Client: Which surface of the target does this nanobody cover?

Consultant: A mostly helical face of an antitoxin Xre/MbcA/ParS-like toxin-binding domain-containing protein from the Parcubacteria group, mixing hydrophobic and charged side chains. Every structure and binding outcome here is computed, and none is measured.

Client: Here are the sequences, numbered sequentially rather than by an antibody scheme.

Target: MSVNVAVWDAVQDTLGVDITAALITGQARICKARAKFFEYDADPQNAPVEVIKRFNFVTKIVFLLEGSYNDFGIQRWFLRKRAQLDDASPLEILKGDWDPQDPEPQKVLKLAKETYGGQSAT

Starting nanobody: EVQLVESGGGLVQPGGSLRLSCTASGMISGIRGMGWYRQAPGNQRELAATIFAYGVIIYADSVKGRFTISRDKNTVYLQMNSLKPEDTAVYYCHLLRRSSDSPPYIYWGQGTQVTVSS

Computed backbone of the complex, before any changes:
């Protein structure tokens, strides 16, 4: 039940507030997601357990993508629809109240693992 | 610029153990992660294990519980226990470098062969 504040700041810097809020807060509407995100950002170590679980899962995806993309590319990666996800985007799957252990979030992680280091070697 | 020197591969019987190590040399700032990919003959490369900054660790599902990645400064280690024939592959060390002033970049080692057979 903990989060590393340096990781919290790094992921937020990479994704920006709106994408981070949509991914982790459990709120489907952006205004509510943004409001909840600012509440947690004031003290990330005390965020709800479900928010911390989603954040830690998103962190793995972001760090895997850092090998292939700059910040803008990572943001677009979450927004782009993909045939591997039945024409959904990663954000559409990881929006609202999702559980990292469910099959659809696991497909997103698998896609990120396949991206890591394999597309633009040397 | 950056060189990765791998060691620890070899031949081992099923159920055995090996420990891989990889040391990075050169001017190294912005290390975001270090880890190991593997590639069996006829297969695509797959991530085996990576340890990122702040202790974030990712394993392939096929090695969880059997492999342990750790890092001490510029050296990454992969302890491989309960080895199976399907772990046979060339294991490539990698280092992800990222800084605010440069695009991300991955350095690769030359690979070390791990063979698990009776």
């Amino acid at each position: 039940m903990s989060v590393n504040v340096a990781v919290w700041d790094a992921v937020q810097d990479t994704l920006g507030v709106d994408i981070t809020a949509a991914l982790i807060t459990g709120q489907a509407r952006i205004c509510k997601a943004r409001a909840k995100f600012f509440e947690y950002d004031a003290d990330p170590q005390n965020a709800p357990v479900e928010v911390i679980k989603r954040f830690n899962f998103v962190t793995k995806i972001v760090f895997l993508l850092e090998g292939s993309y700059n910040d803008f590319g990572i943001q677009r990666w979450f927004l782009r629809k993909r045939a591997q996800l039945d024409d959904a985007s990663p954000l559409e799957i990881l929006k609202g109240d999702w559980d990292p252990q469910d099959p659809e979030p696991q497909k997103v992680l698998k896609l990120a693992k396949e991206t890591y280091g394999g597309q633009s070697a040397t | 610029e950056v060189q990765l020197v791998e060691s620890g591969g070899g031949l081992v019987q099923p159920g055995g153990s090996l420990r891989l190590s990889c040391t990075a040399s050169g001017m190294i700032s912005g290390i975001r992660g270090m880890g190991w990919y593997r590639q069996a003959p006829g297969n695509q490369r797959e991530l085996a294990a990576t340890i990122f900054a702040y202790g974030v660790i990712i394993y392939a599902d096929s090695v969880k519980g059997r492999f342990t990645i750790s890092r001490d400064k510029n050296t990454v280690y992969l302890q491989m226990n309960s080895l199976k024939p399907e772990d046979t592959a060339v294991y490539y060390c990698h280092l992800l470098r990222r800084s605010s002033d440069s695009p991300p970049y991955i350095y690769w080692g030359q690979g070390t062969q791990v063979t698990v057979s009776s």

How do they meet?

Consultant: The binder's CDR2 covers target A6, V7, K60, F63 and L64, while CDR3 lies along target E66 and G67 and reaches D71. Framework residues help surround target Y116. Each step modifies the incumbent, the best design so far, and its substitutions carry forward only if it improves on it.

Client: The first step combines T50S and A53P in CDR2 with R98Y in CDR3. T50 grazes target Y116 and A53 grazes target F63. R98 rests against target E66, hydrogen-bonds to the Y69 backbone and forms a salt bridge with D71. Does this weaken binding?

Consultant: Yes, it is predicted to. S50 and P53 remain marginal, and Y98 finds no lasting partner. Losing arginine's polar contacts is a plausible cause, though the substitutions aren't separated.

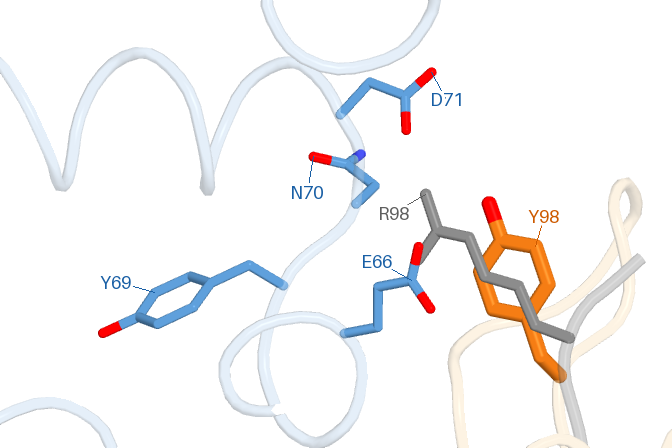
R98Y beside target E66, Y69 and D71, with the old side chain gray, the new one orange and target residues blue. Each close-up shows one of several predicted models, with close polar atoms joined by dashes; the text goes by what most predictions agree on, which may be fewer bonds.

Client: Next come Y54R, L96F and R98P. Y54 in CDR2 covers target A6 and V7, L96 in CDR3 meets target E66 and G67, and R98 reaches target D71. Is the binder better or worse?

Consultant: Far worse, by prediction, with no reliable placement on the target. A charge facing a hydrophobic patch, a bulkier ring or a backbone-restricting proline could each be responsible.

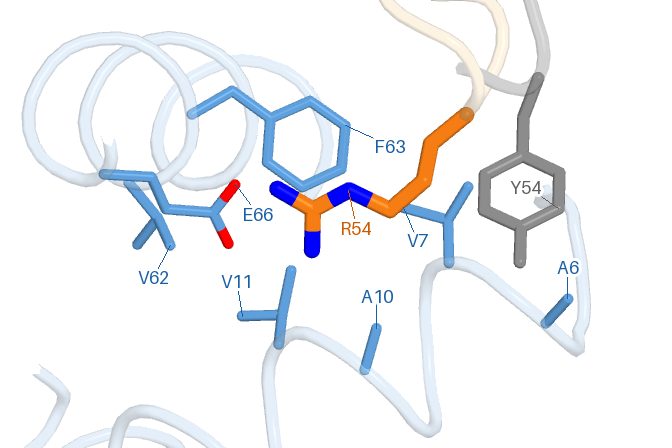
Y54R overlaid on the incumbent's pose near target A6, V7 and F63.

Client: R32 in CDR1 leans on target F63 and forms a salt bridge with E66. Is the effect of R32Q on affinity positive, negative or null?

Consultant: Positive, as modelled, so it becomes the incumbent. Q32 hydrogen-bonds to target E66, and binder P104 gains contact with target G67 and S68. A neutral donor seems sufficient here, and the benefit may come from how CDR3 settles.

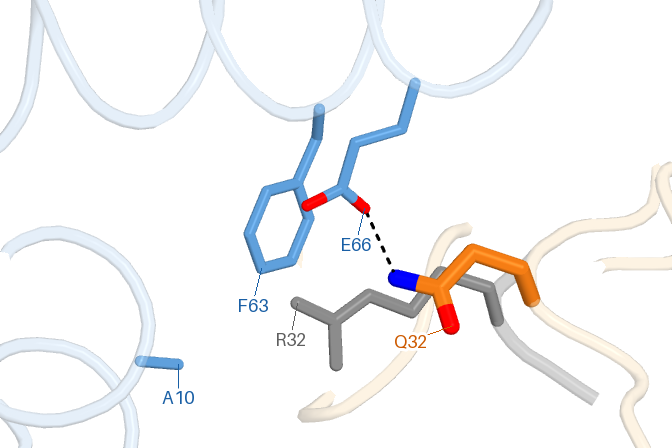
R32Q beside target A10, F63 and E66.

Client: Any binding penalty from F52Y, Y54D and R98P? F52 in CDR2 nestles among target F63, L64 and Y116, and Y54 covers target A6, V7 and F63. R98 now forms salt bridges with target E66 and D71.

Consultant: Yes, a large predicted penalty, and no trustworthy complex emerges. Aspartate is an unlikely match for that hydrophobic patch, but it can't be blamed alone.

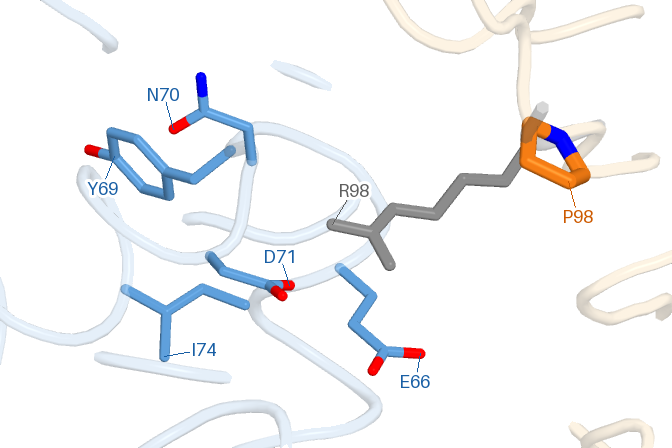
R98P overlaid on the incumbent's pose near target E66, Y69 and D71.

Client: In CDR2, T50 contacts target Y116, F52 sits against target F63, L64 and Y116, and V56 touches target F63. Do T50W, F52W and V56Y together weaken binding?

Consultant: Yes, severely, in the prediction. The binder's position becomes uncertain. Enlarging all these neighbours at once probably overcrowds the interface.

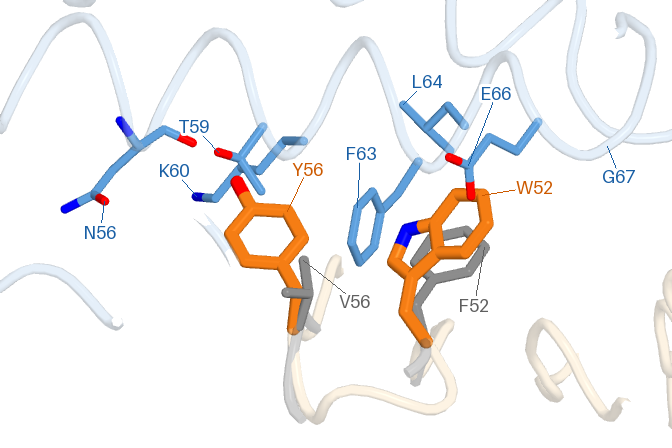
V56Y and F52W overlaid on the incumbent's pose near target K60, F63 and L64.

Client: I58 in CDR2 lies against target K60 and L64, the Y59 backbone hydrogen-bonds to target K113, and L96 touches target G67. Do I58Y, Y59K and L96G make a better or worse binder?

Consultant: A worse one is expected. Y58 meets target K113 and hydrogen-bonds to it, but K59 and G96 hold no stable contact, and R98 loses its bond to the target's E66 backbone. Those losses may outweigh whatever the tyrosine offers.

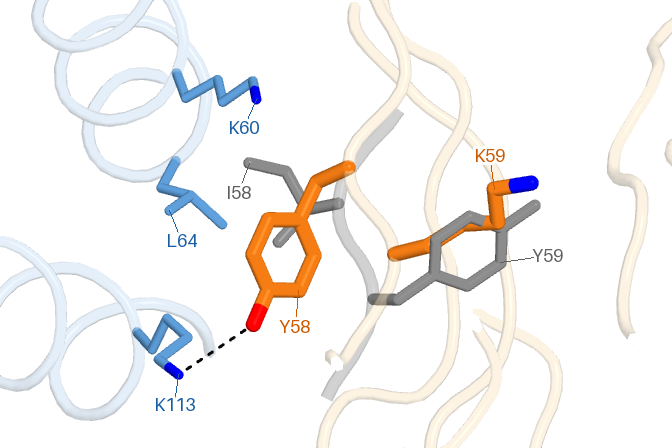
I58Y and Y59K beside target K60, L64 and K113.

Client: Take L96Y alone, replacing the leucine against target G67. Positive, negative or null?

Consultant: Strongly negative, as computed. Y96 touches target E66, G67 and Y116 and hydrogen-bonds to the E66 backbone, while binder P104 leaves target S68. Despite its added contacts, the ring may be too bulky for CDR3 to sit well.

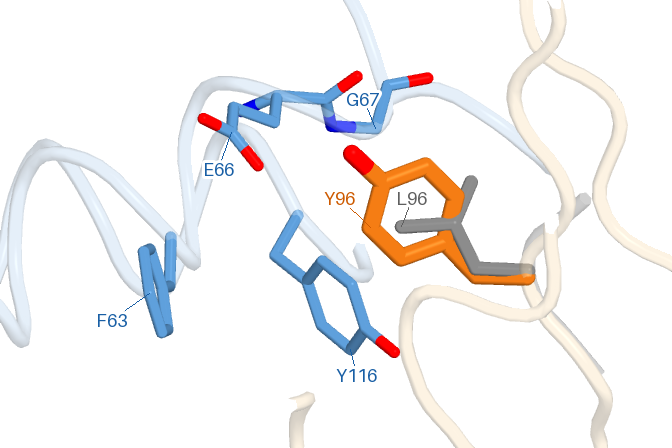
L96Y beside target E66, G67 and Y116.

Client: Besides its salt bridges, R98 hydrogen-bonds to the target backbone at E66 and Y69. Any penalty from R98N?

Consultant: Yes, a heavy one is predicted. N98 only brushes target E66. Short and neutral, it presumably can't replace a network on which this incumbent depends.

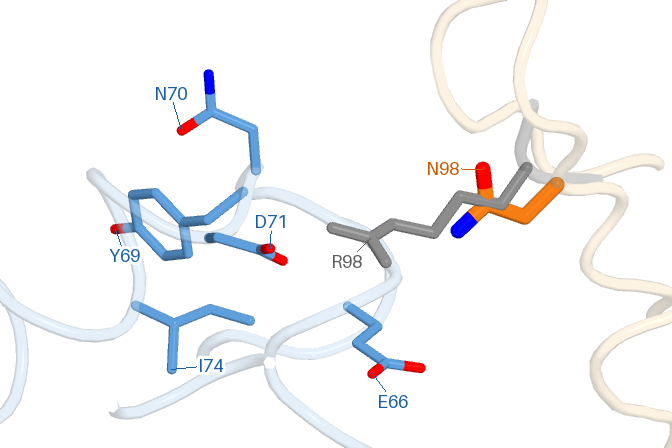
R98N beside target E66, Y69 and D71.

Client: Does R98I, replacing that same arginine between target E66 and D71, weaken binding?

Consultant: Yes, greatly, by prediction, leaving no dependable binding arrangement. Isoleucine offers neither charge nor side-chain hydrogen bonds, and this design apparently has too little else to compensate.

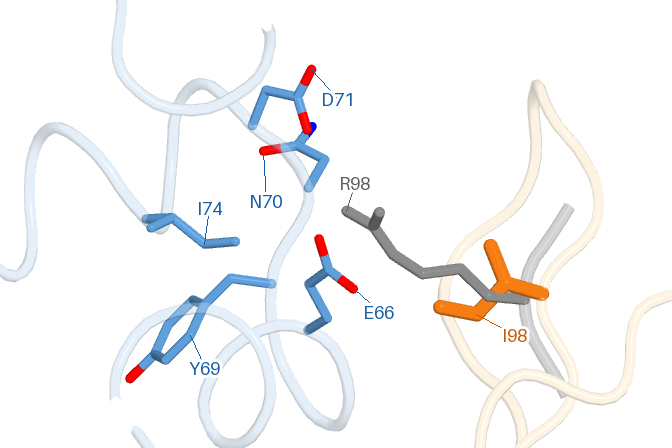
R98I overlaid on the incumbent's pose near target E66, Y69 and D71.

Client: H94, at the base of CDR3, rests against target Y116 and hydrogen-bonds to it. Better or worse with H94W?

Consultant: Much worse, as modelled, with no convincing docked structure. The larger ring probably takes space that target Y116 needs.

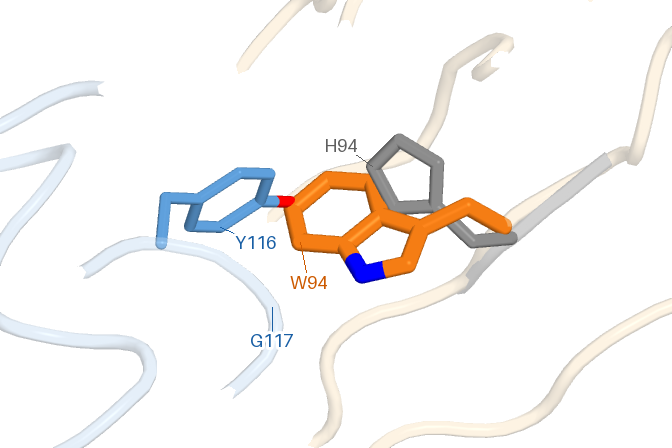
H94W overlaid on the incumbent's pose near target Y116 and G117.

Client: Now T50K, I57L and R98A. T50 meets target Y116, I57 in CDR2 skims target K60, and R98 pairs with target E66 and D71. What is the effect on affinity?

Consultant: Sharply negative in the prediction, and the complex is unresolved. Removing the arginine might suffice in this background, though a lysine crowded against target Y116 could add to it.

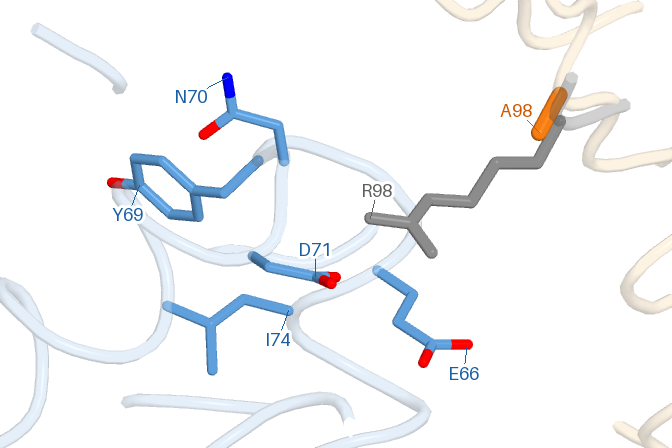
R98A overlaid on the incumbent's pose near target E66, Y69 and D71.

Client: Any penalty from T50Y, Y54M and R98Y? The old residues meet target Y116, the A6, V7 and F63 patch, and the E66 to D71 stretch, respectively.

Consultant: Yes, a large computed penalty, without a credible binding mode. Separate parts of the interface change together, so the cost can't be apportioned.

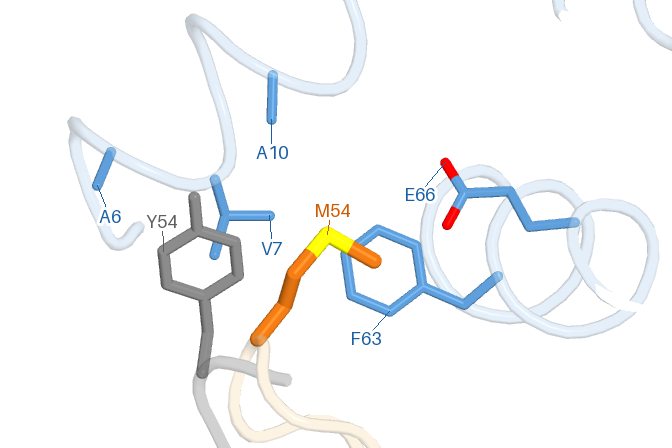
Y54M overlaid on the incumbent's pose near target A6, V7 and F63.

Client: I106 in CDR3 now touches target G117. Does I106H weaken binding?

Consultant: No, it is predicted to strengthen it greatly, and this becomes the incumbent. H106 lies against target G67, G117 and G118 and hydrogen-bonds to the G67 backbone. Binder L96 gains contact with target Y116, although Y37 and H94 lose their hydrogen bonds to that residue. Glycines leave backbone exposed, which likely suits a flat, polar ring.

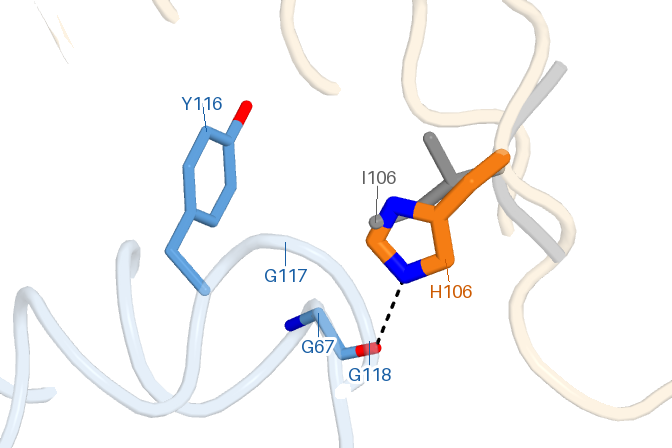
I106H beside target G67, G117 and G118.

Client: F52 still sits among target F63, L64 and Y116. Does F52W alone give a better or worse binder?

Consultant: A worse one, by prediction. W52 keeps those partners and hydrogen-bonds to target Y116, but binder T50 loses its own bond to Y116, and Y54 leaves target F63. The extra bulk seems to displace its neighbours.

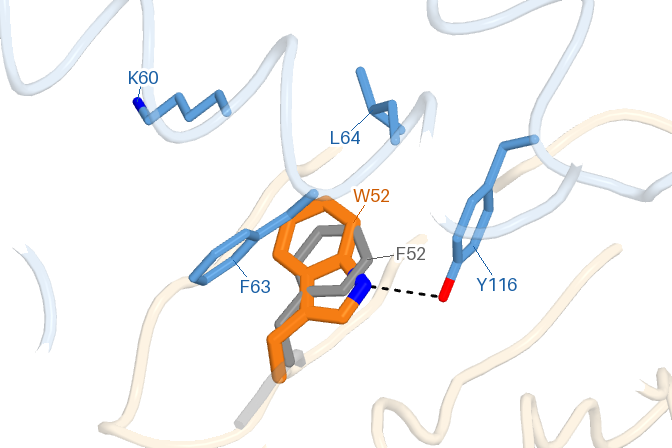
F52W beside target F63, L64 and Y116.

Client: And F52I in that same hydrophobic cluster: positive, negative or null?

Consultant: About null, as modelled, so F52 stays. I52 retains target F63 and Y116 but not L64, while binder A53, Y54 and I58 pick up target F63, A10 and K113, respectively. Hydrophobic fit appears to matter more than aromaticity.

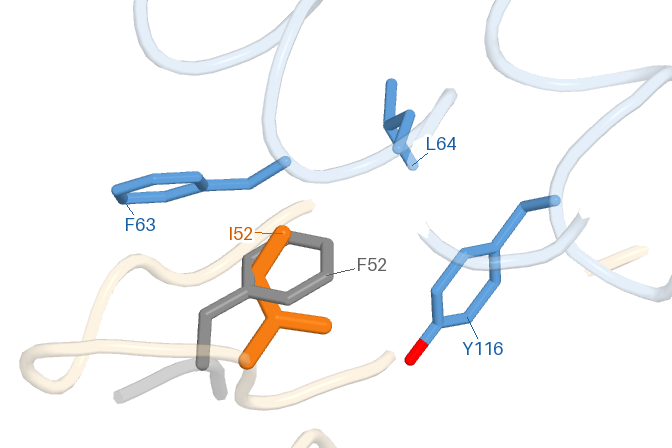
F52I beside target F63, L64 and Y116.

Client: With H106 present, R98 still engages target E66, Y69 and D71. Any penalty from R98F?

Consultant: Yes, a penalty is expected. F98 keeps only its contact against target E66, and binder P104 loses target S68. The rigid ring may fit too awkwardly to offset the missing polar bonds.

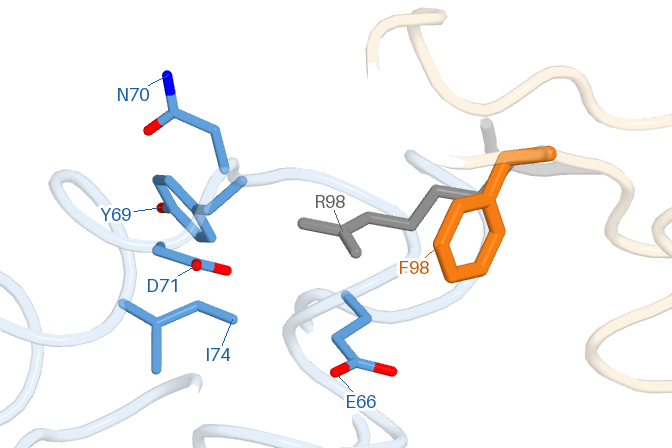
R98F beside target E66, Y69 and D71.

Client: L96 now touches target G67 and Y116. Does L96Y weaken binding in this setting?

Consultant: Yes, by a wide predicted margin. Y96 again bonds to the target's E66 backbone and touches E66, G67 and Y116. But binder Q32 loses its bond to target E66, and R98 lets go of target Y69 and D71. Crowding is again the likely reason.

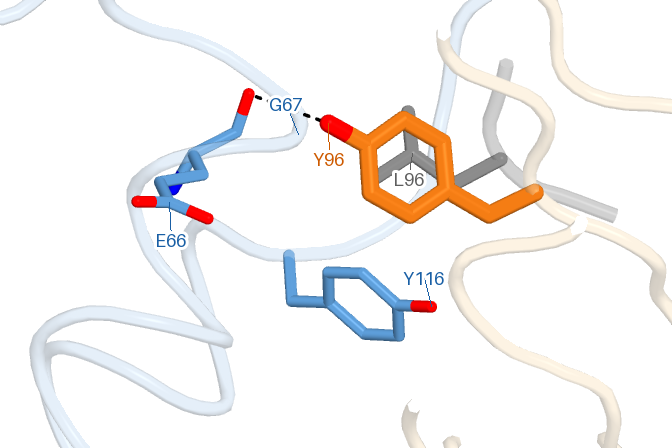
L96Y beside target E66, G67 and Y116.

Client: Is the binder better or worse when R98L replaces the arginine bridging target E66 and D71?

Consultant: Neither; predicted binding stays comparable, and the incumbent stands. L98 simply rests against target E66. With H106 apparently securing CDR3, an aliphatic side chain seems enough here.

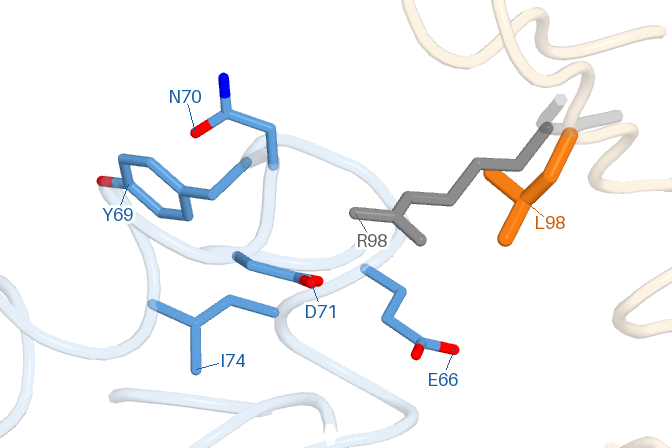
R98L beside target E66, Y69 and D71.

Client: Consider Q32R, I58Y and R98I. Q32 hydrogen-bonds to target E66, I58 lies against target K60 and L64, and R98 holds target E66, Y69 and D71. Positive, negative or null?

Consultant: Positive, as computed, making it the incumbent. R32 restores its salt bridge with target E66, I98 rests against E66, and Y58 spans target L64, L109 and K113. Binder L47, Y54 and L96 gain target K113, A10 and E66, respectively, while Y59 loses its backbone bond to K113. Perhaps R32 takes over charge pairing while Y58 broadens hydrophobic coverage, but no substitution can be credited alone. Isoleucine at 98, so costly earlier, is accommodated in this company.

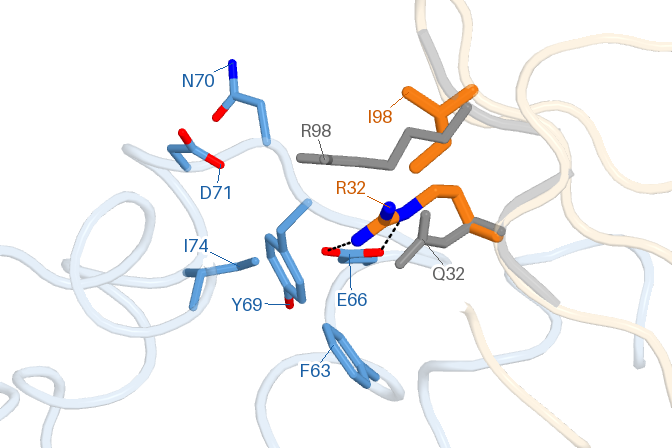
R98I and Q32R beside target F63, E66 and D71.

Client: Which design is best overall?

Consultant: That last one, whose sequence is: EVQLVESGGGLVQPGGSLRLSCTASGMISGIRGMGWYRQAPGNQRELAATIFAYGVIYYADSVKGRFTISRDKNTVYLQMNSLKPEDTAVYYCHLLRISSDSPPYHYWGQGTQVTVSS

It differs from the start by I58Y, R98I and I106H, with R32 back in place. Its predicted binding is far better than the start's, and its interface is modelled with confidence.

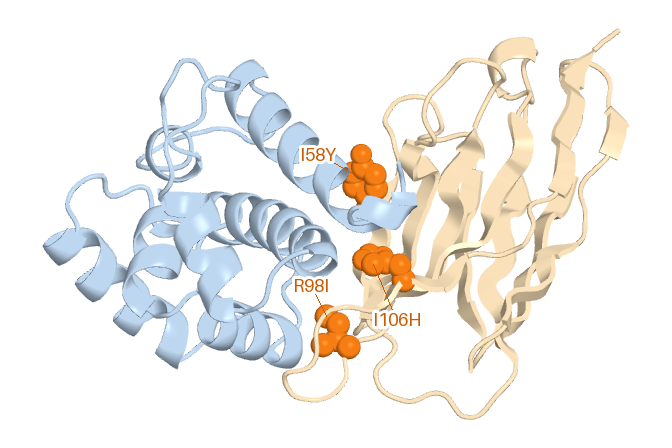
The final complex, with the target pale blue, the binder pale orange and side chains that differ from the start as orange spheres.

Client: So what does this target want from a binder?

Consultant: The predictions favor hydrophobic cover over target A6, V7, A10, F63 and L64, supplied by binder F52, Y54 and V56, with isoleucine comparable at 52. Binder Y58 extends that cover to target L109 and K113. Target Y116 is enclosed by binder Y37, L47, T50, F52, H94 and L96, while framework W108 meets target S120 and A121.

The clearest single gain comes from histidine at binder position 106, a polar ring against the backbone of target G67 and G117. Target E66 suits a hydrogen-bond donor or positive charge at binder position 32. At 98, arginine is favored without H106; with it, leucine is comparable, and isoleucine works alongside R32 and Y58.

The predictions argue against tryptophan at binder positions 52 and 94, tyrosine at 96, and, in the backgrounds tried, asparagine or phenylalanine at 98. Around target Y116 and G67, they favor a close fit over extra bulk, even when the larger side chain adds a hydrogen bond.